# Helical minibinder variants against a Bacillota pathogenicity locus protein

The target was a Bacillota protein annotated as "pathogenicity locus", possibly a single domain of it. Its binding site spanned helices, strands and loops, with aromatic and aliphatic side chains set among charged ones.

Target sequence: MNQSELIKKVGSSMYQQLNNIGYATAVQTLMDMQILSKEDYEKWRNGQVPYLEKVCHINLKKLASVLQEMKRYAAKNNLKPSYTFYKQWGRKNKSTKQLRFSKTGNEYMEKLYATHYVKNKAEETEE

Starting 83-residue minibinder: NHPDLERDFRILERLLQKLREAVQAGDDGETNDQIDRSAFELKIIMENYLEKVAAGEMTAQEQAEFMAEYTSHLMEFLRLAAQ

Predicted starting complex, target first:
């Protein structure tokens, strides 16, 4: 996948997410781009995968490019970044565990993966 | 009152998180995603409301509208969690 194709696919995915649910996430973008399967995403959410990048079907440099393009698209379209936490599902009778996205667990990369880009309500009043 | 309201919402968010942990332990991935999405929408509605309160921009009508919106989304969250 070249850079031009990457930009188009990221933009298409984010546009669809904004229209469907009002915000865009890295996880859904990676699934829309067929980099991450739903099966592997669910394994990761259930704590069966040590970090999300391990089951992504593209190299780490391209993954970083996807995340940077999401950030660029969000800035261009005036989306509000909202950091959140992805917690493990199915932790019966125990406190939930925060899931890791990146191979290294680098704080910047973890925050970038976990940032949701929210549609600005003020844009709905413009014609 | 802004401090009491913020405290009450933080308590509610903690209870909703505990409910998520209990119900997501046996549901399918699609239902778990819907619950996560609903919880995030509640978070966004609350944050927008608290920002307006802190800025002193809240009329009684605006407060009622935000509370109605939050209640509607809370009922959707509870409906999803009860599936």
């Amino acid at each position: 996948m070249n850079q031009s194709e990457l930009i188009k696919k990221v933009g298409s995915s984010m546009y669809q997410q904004l229209n469907n649910i009002g915000y865009a996430t890295a996880v859904q973008t990676l699934m829309d781009m067929q980099i991450l399967s739903k099966e592997d995403y669910e394994k990761w959410r259930n704590g069966q995968v040590p970090y999300l990048e391990k089951v992504c079907h593209i190299n780490l440099k391209k993954l970083a490019s996807v995340l940077q393009e999401m950030k660029r698209y969000a800035a261009k379209n005036n989306l509000k970044p909202s950091y959140t936490f992805y917690k493990q599902w199915g932790r019966k009778n125990k406190s939930t565990k925060q899931l890791r996205f990146s191979k290294t667990g680098n704080e910047y990369m973890e925050k970038l993966y976990a940032t949701h880009y929210v549609k600005n309500k003020a844009e709905e009043t413009e014609e | 009152n802004h401090p009491d309201l913020e405290r009450d919402f933080r308590i509610l968010e903690r209870l909703l998180q505990k409910l998520r942990e209990a119900v997501q332990a046996g549901d399918d991935g699609e239902t778990n995603d819907q619950i996560d999405r609903s919880a995030f929408e509640l978070k966004i509605i609350m944050e927008n409301y608290l920002e307006k309160v802190a800025a002193g921009e809240m009329t009684a009508q605006e407060q009622a509208e935000f509370m109605a919106e939050y209640t509607s989304h809370l009922m959707e969250f509870l409906r999803l969690a009860a599936q």

All structures and outcomes were computed, with no binding measurements behind them. Each variant was built on the best design so far, called the template, and compared with it.

Initially, the binder's second helix supplied most contacts. Its Asn32, Asp33 and Asp36 gathered around target Trp89, Phe40 lay against target Tyr23 and the neighbouring strands, and Asp36 and Glu51 formed salt bridges with target Arg45 and Lys80, respectively.

## The Tyr23 patch and the Trp89 loop

Phe40Ile ranked worse than the starting design. The phenylalanine had touched target Tyr23, Ser82, Thr84, His116 and Val118, whereas isoleucine reached only Tyr23 and His116. Binder Lys43 also lost its hydrogen bond to target Ser82. Reduced coverage with little compensation probably explained the decline.

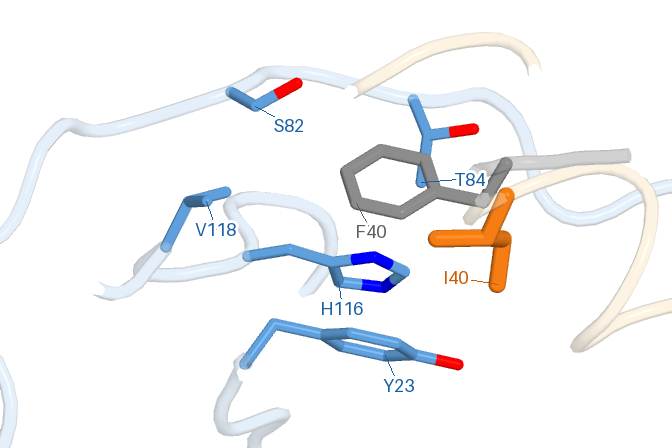
Phe40Ile, with the old side chain in gray, the new one in orange, and target Tyr23, Ser82, Thr84, His116 and Val118 in blue. In every panel, a dashed line is a polar contact in that particular model; the discussion ignores those that don't recur across predictions.

Gly29Asn, early in the second helix, came out far ahead in the prediction and became the template. Glycine had only grazed target Glu42 and Trp89. Asparagine rested against both and hydrogen-bonded to target Glu42 and Asn46, suggesting that its amide, both donor and acceptor, suited this polar spot. The pose shifted: the first helix gave up contacts with target Thr96 and Trp89, while binder Ile11 met target Ile21 and binder Arg14 bonded to the backbone of target Asn20.

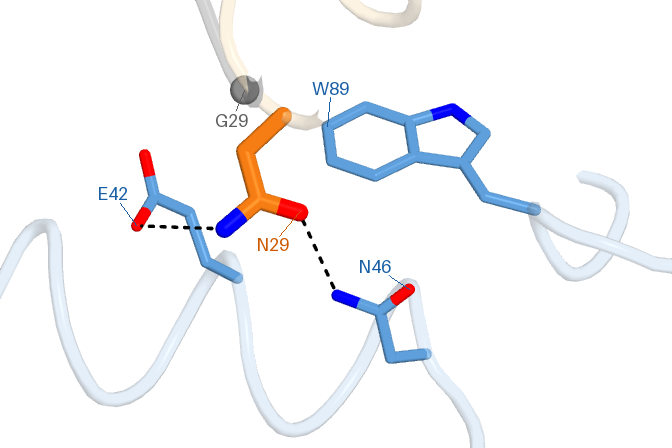
Gly29Asn beside target Glu42, Asn46 and Trp89.

Ile11Leu/Glu30Lys/Asp33Lys came out behind this template. Leucine, in the first helix, lost the contact with target Ile21. The lysines removed the salt bridge from position 30 to target Lys38 and the hydrogen bond from position 33 to target Tyr41, and the pose shifted. Positive charge plausibly fitted poorly near target Lys38 and Arg45, although no substitution was isolated.

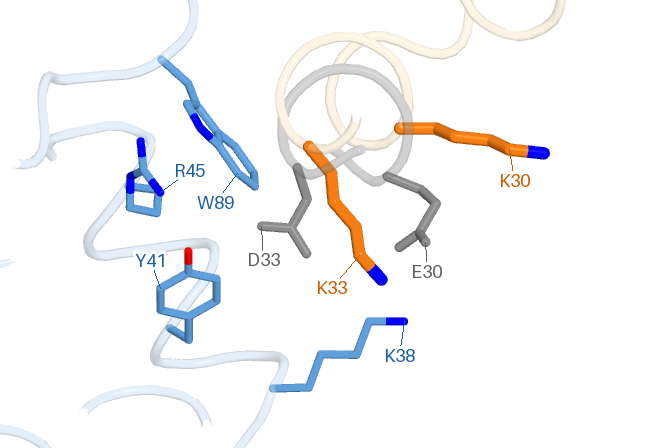
Glu30Lys and Asp33Lys with target Lys38, Tyr41, Arg45 and Trp89.

Asn32Phe was predicted to diminish binding sharply. The ring kept asparagine's contact with target Trp89 and added Gly90, but the binder shifted, and its Ile11 and Arg14 lost their hold on target Ile21 and Asn20. Accommodating bulk beside the loop may have cost the first helix its contacts.

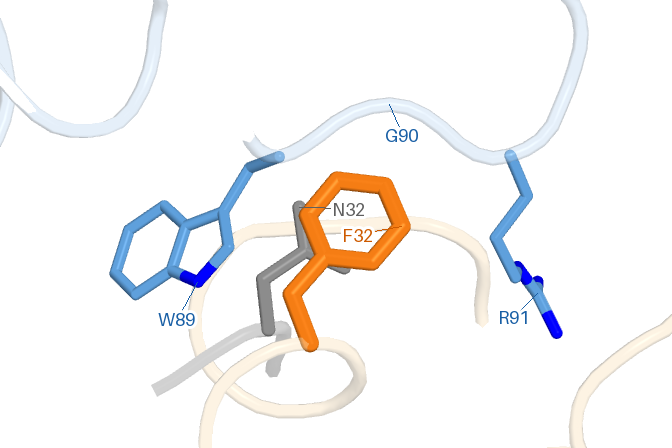
Asn32Phe next to target Trp89, Gly90 and Arg91.

## Along the second helix

Glu51Ala was predicted to be harmless, and the template was retained. Alanine gave up the salt bridge to target Lys80, which suggested that this pair, near the far end of the helix, contributed little.

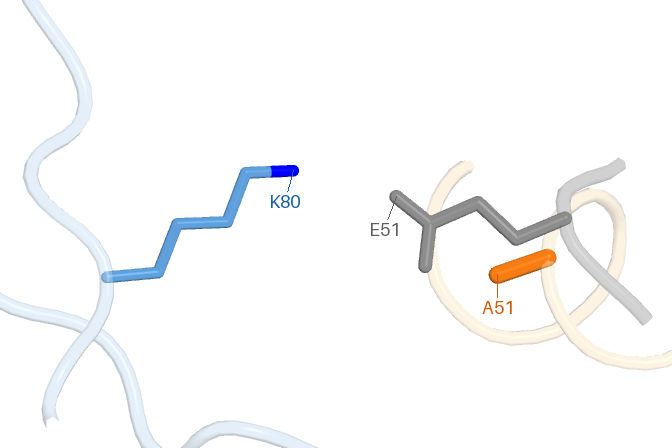
Glu51Ala and target Lys80.

Arg20Lys/Asp33Leu/Phe40Thr ranked better and was carried forward. Position 20, in the first helix, had no stable target contact before or after. Leu33 lost aspartate's contacts with target Tyr41 but stayed against Trp89, a reasonable partner for a nonpolar side chain. Thr40 touched only target Tyr23.

Meanwhile, binder Ile11 gained target Gly22, binder Leu15 reached target Ile21, and binder Arg14 moved its hydrogen bond to the backbone of target Asn19. These gains may have offset the smaller side chain at position 40, but no single substitution could be credited.

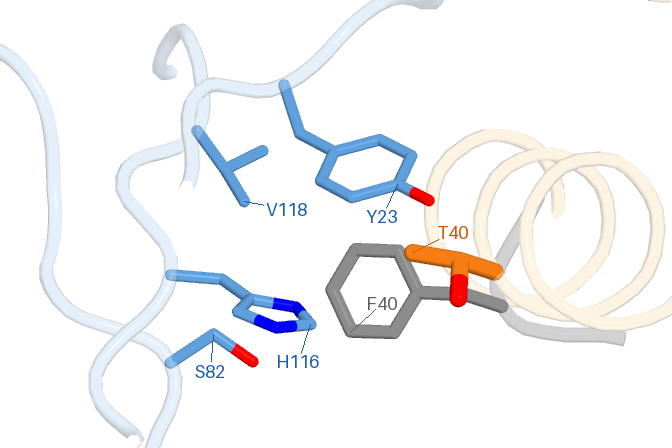
Phe40Thr with target Tyr23, Ser82, His116 and Val118.

Asn29Val/Glu51Asp fell far behind in the prediction. Valine could not make asparagine's hydrogen bonds to target Glu42 and Asn46, and as the pose shifted, binder Ile11 left target Ile21 and Gly22. Asp51 lost a contact with target Lys121 but kept the Lys80 salt bridge. Since alanine had earlier been tolerated there, position 29 was the likelier cause.

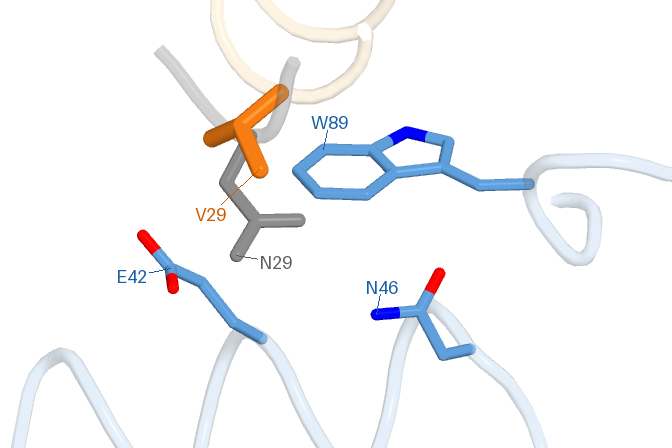
Asn29Val with target Glu42, Asn46 and Trp89.

Leu33Met/Glu41Lys/Ala54Lys ranked far worse. In the template, Leu33 had rested on target Trp89, Glu41 had skimmed target Ile21 and Gly22, and Ala54 had lacked a consistent partner. The variant could not be placed reliably on the target, so contacts offered no explanation.

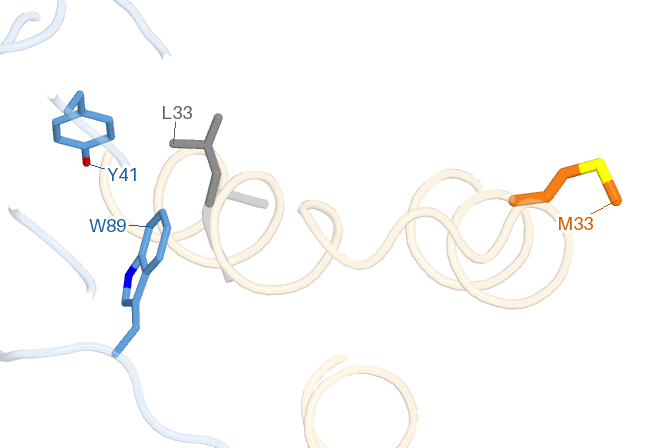
Leu33Met, overlaid on the template's pose, with target Tyr41 and Trp89.

## The binder's termini and central contact face

Asp4Asn/Gln83Asn was predicted to be very harmful. Asp4, early in the first helix, had lightly touched target Lys121 and Ala122, whereas Asn4 hydrogen-bonded to target Thr125 in a different pose. The binder's terminal residue 83 stayed out of the interface. Losing a negative charge near target lysines may have mattered, but the contacts did not account for so large an effect.

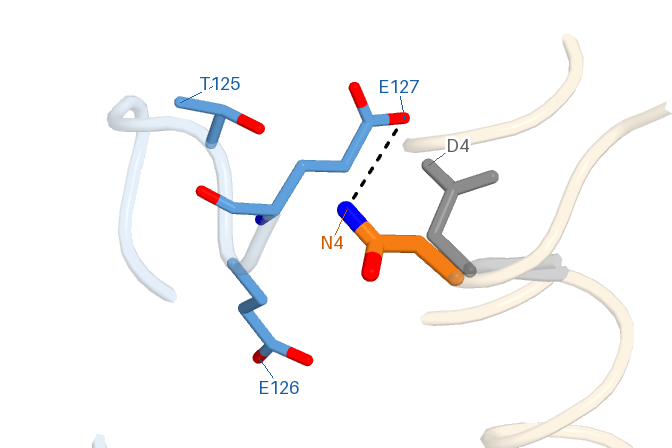
Asp4Asn with target Thr125, Glu126 and Glu127, the template binder overlaid on the variant's pose.

Asn29Met/Asn32Met/Glu51Asp came out far behind. Met29 touched target Glu42, Asn46 and Trp89 without asparagine's hydrogen bonds. Met32 preserved the Trp89 contact, and Asp51 stayed against target Lys121 but lost the Lys80 salt bridge. Together with the valine variant, this suggested that packing could not replace hydrogen bonding at position 29, though neither substitution was tested alone.

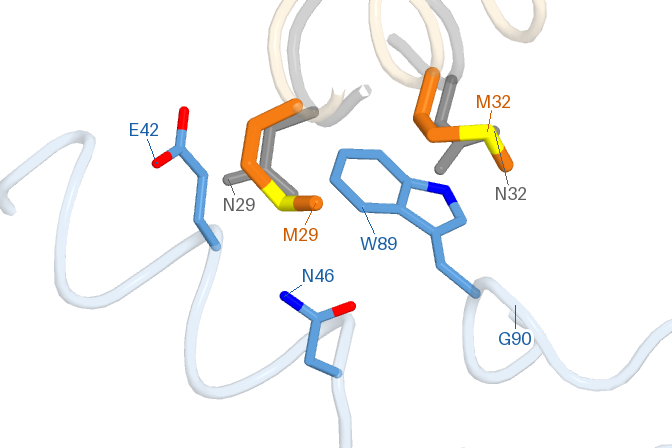
Asn29Met and Asn32Met among target Glu42, Asn46, Trp89 and Gly90.

For Thr40Arg/Glu51Arg, the prediction was a steep loss of binding. Thr40 had contacted target Tyr23, and Glu51 target Lys80 and Lys121, but no dependable arrangement emerged for the variant. Crowding at position 40 and charge repulsion at position 51 were both possible.

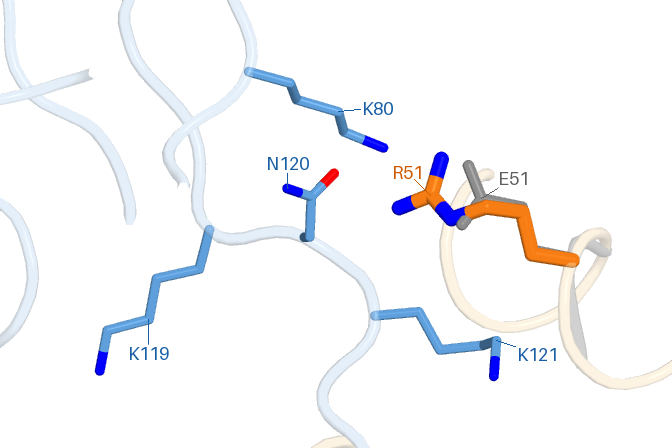
Glu51Arg, overlaid on the template's pose, with target Lys80, Lys119, Asn120 and Lys121.

Glu47Asp left the ranking essentially unchanged and was not adopted. Neither acid made a lasting target contact from this second-helix position, consistent with its tolerance of shortening.

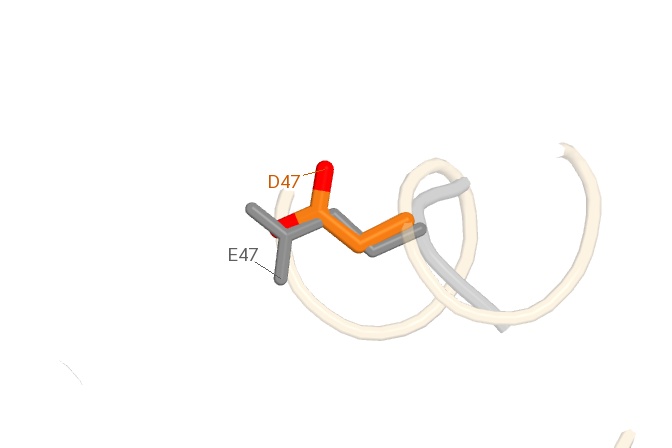
Glu47Asp, with no target residue near enough to draw.

## The Ile21 patch and the charged contacts

Asn1Arg/Ile11Leu ranked far below the template. Binder residue 1 engaged the target in neither form, while leucine lost isoleucine's contacts with target Ile21 and Gly22, and the pose shifted. Both variants containing Leu11 thus lost the Ile21 contact, hinting that isoleucine's β-branched shape mattered, although each carried other substitutions.

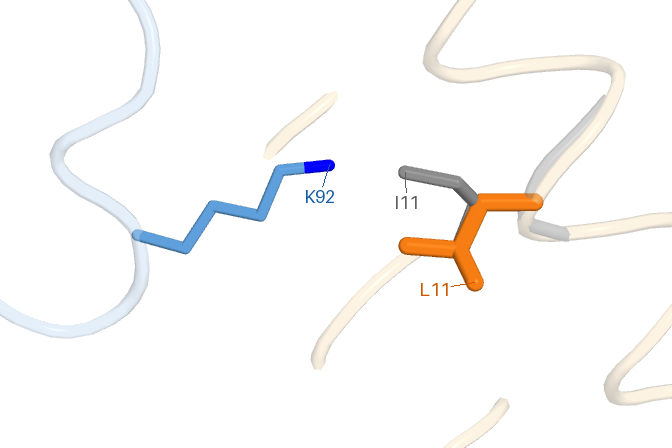
Ile11Leu with target Lys92, the template binder overlaid on the variant's pose.

Glu41Leu/Lys52Glu, both in the second helix, was predicted to boost binding and became the template. Lys52 had lain against the like-charged target Lys121, and glutamate turned that contact into a salt bridge. Leu41, like the glutamate before it, only brushed target Ile21 and Gly22. Binder Arg7 gained a hydrogen bond to the backbone of target Leu18, while binder Ile11 lost target Gly22. The new charge pair was the most evident explanation, but a contribution from leucine could not be excluded.

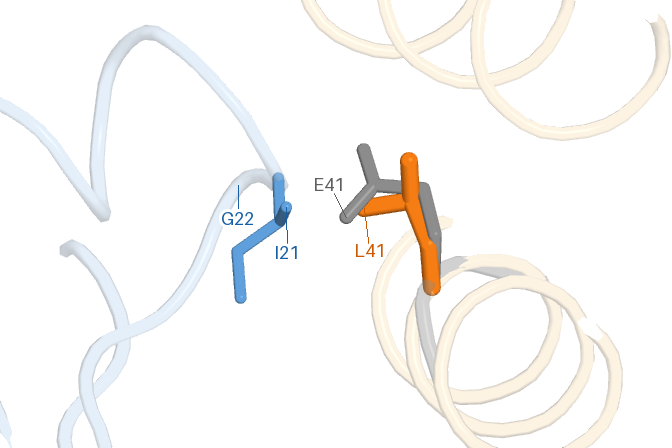
Glu41Leu near target Ile21 and Gly22.

Arg7Lys/Asp36Glu came out about level, leaving the template in place. Lysine, in the first helix, kept the hydrogen bond to target Asn19 and remained near the positive target Lys119, but lost the bond to Leu18. Glu36 preserved the salt bridge to target Arg45 and the hydrogen bond to target Trp89, adding some packing against that ring.

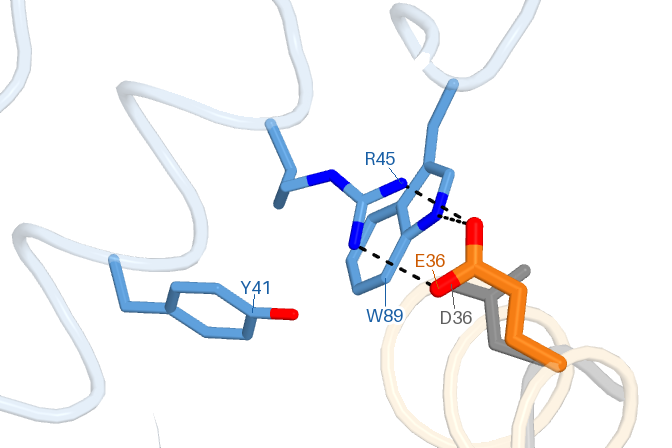
Asp36Glu with target Tyr41, Arg45 and Trp89.

Gln24Glu/Asp36Glu was predicted to be neutral and was not carried forward. Position 24, in the first helix, had no persistent target partner with either side chain. Glu36 again kept the bonds to target Arg45 and Trp89 and leaned on the ring, suggesting that either length of acid would serve.

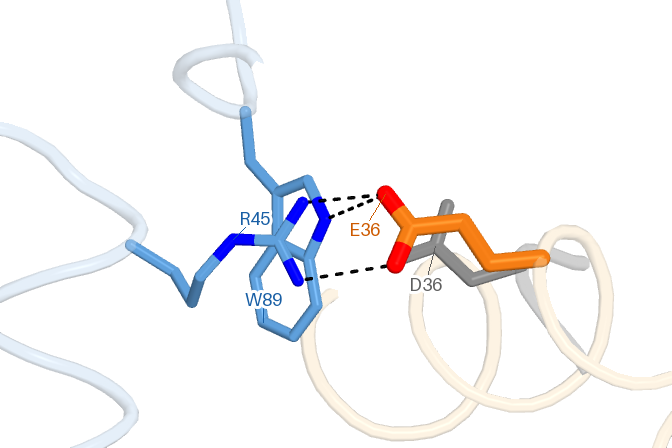
Asp36Glu beside target Arg45 and Trp89.

## The overall interface

The best design carried Arg20Lys/Gly29Asn/Asp33Leu/Phe40Thr/Glu41Leu/Lys52Glu. It ranked far better than the starting design, and its interface was predicted with confidence.

Final sequence: NHPDLERDFRILERLLQKLKEAVQAGDDNETNLQIDRSATLLKIIMENYLEEVAAGEMTAQEQAEFMAEYTSHLMEFLRLAAQ

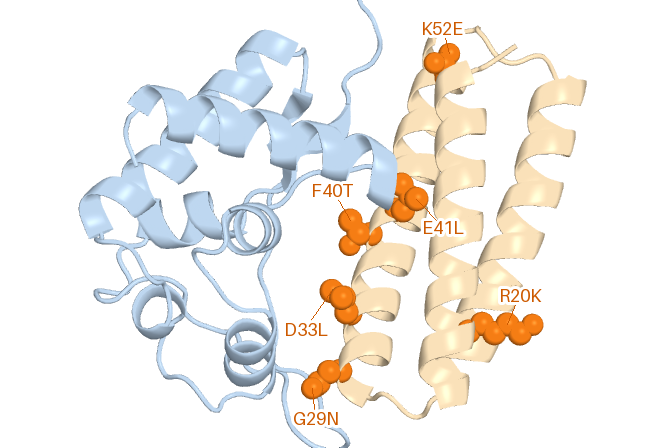
The final complex, with the target in pale blue, the binder in pale orange and side chains that differ from the start as orange spheres.

The predictions favored a binder that engaged this target with both its first and second helices. The clearest preference was for asparagine at binder position 29, hydrogen-bonded to target Glu42 and Asn46. Around target Trp89, the favored arrangement was a compact Asn32, a nonpolar Leu33 and either acid at position 36, paired with target Arg45. On the first helix, Ile11 and Leu15 covered target Ile21, while basic side chains at positions 7 and 14 bonded to target Asn19.

Binder Thr40 and Ile44 covered target Tyr23, so a ring at position 40 was dispensable in that setting. Glutamates at binder positions 30 and 52 complemented target Lys38 and Lys121, whereas the salt bridge from position 51 appeared optional.

The predictions disfavored phenylalanine at position 32 and the lone exchange of Phe40 for isoleucine. Less certainly, because the evidence came from combined substitutions, they also disfavored nonpolar residues at 29, leucine at 11, asparagine at 4, and added positive charge along the second helix.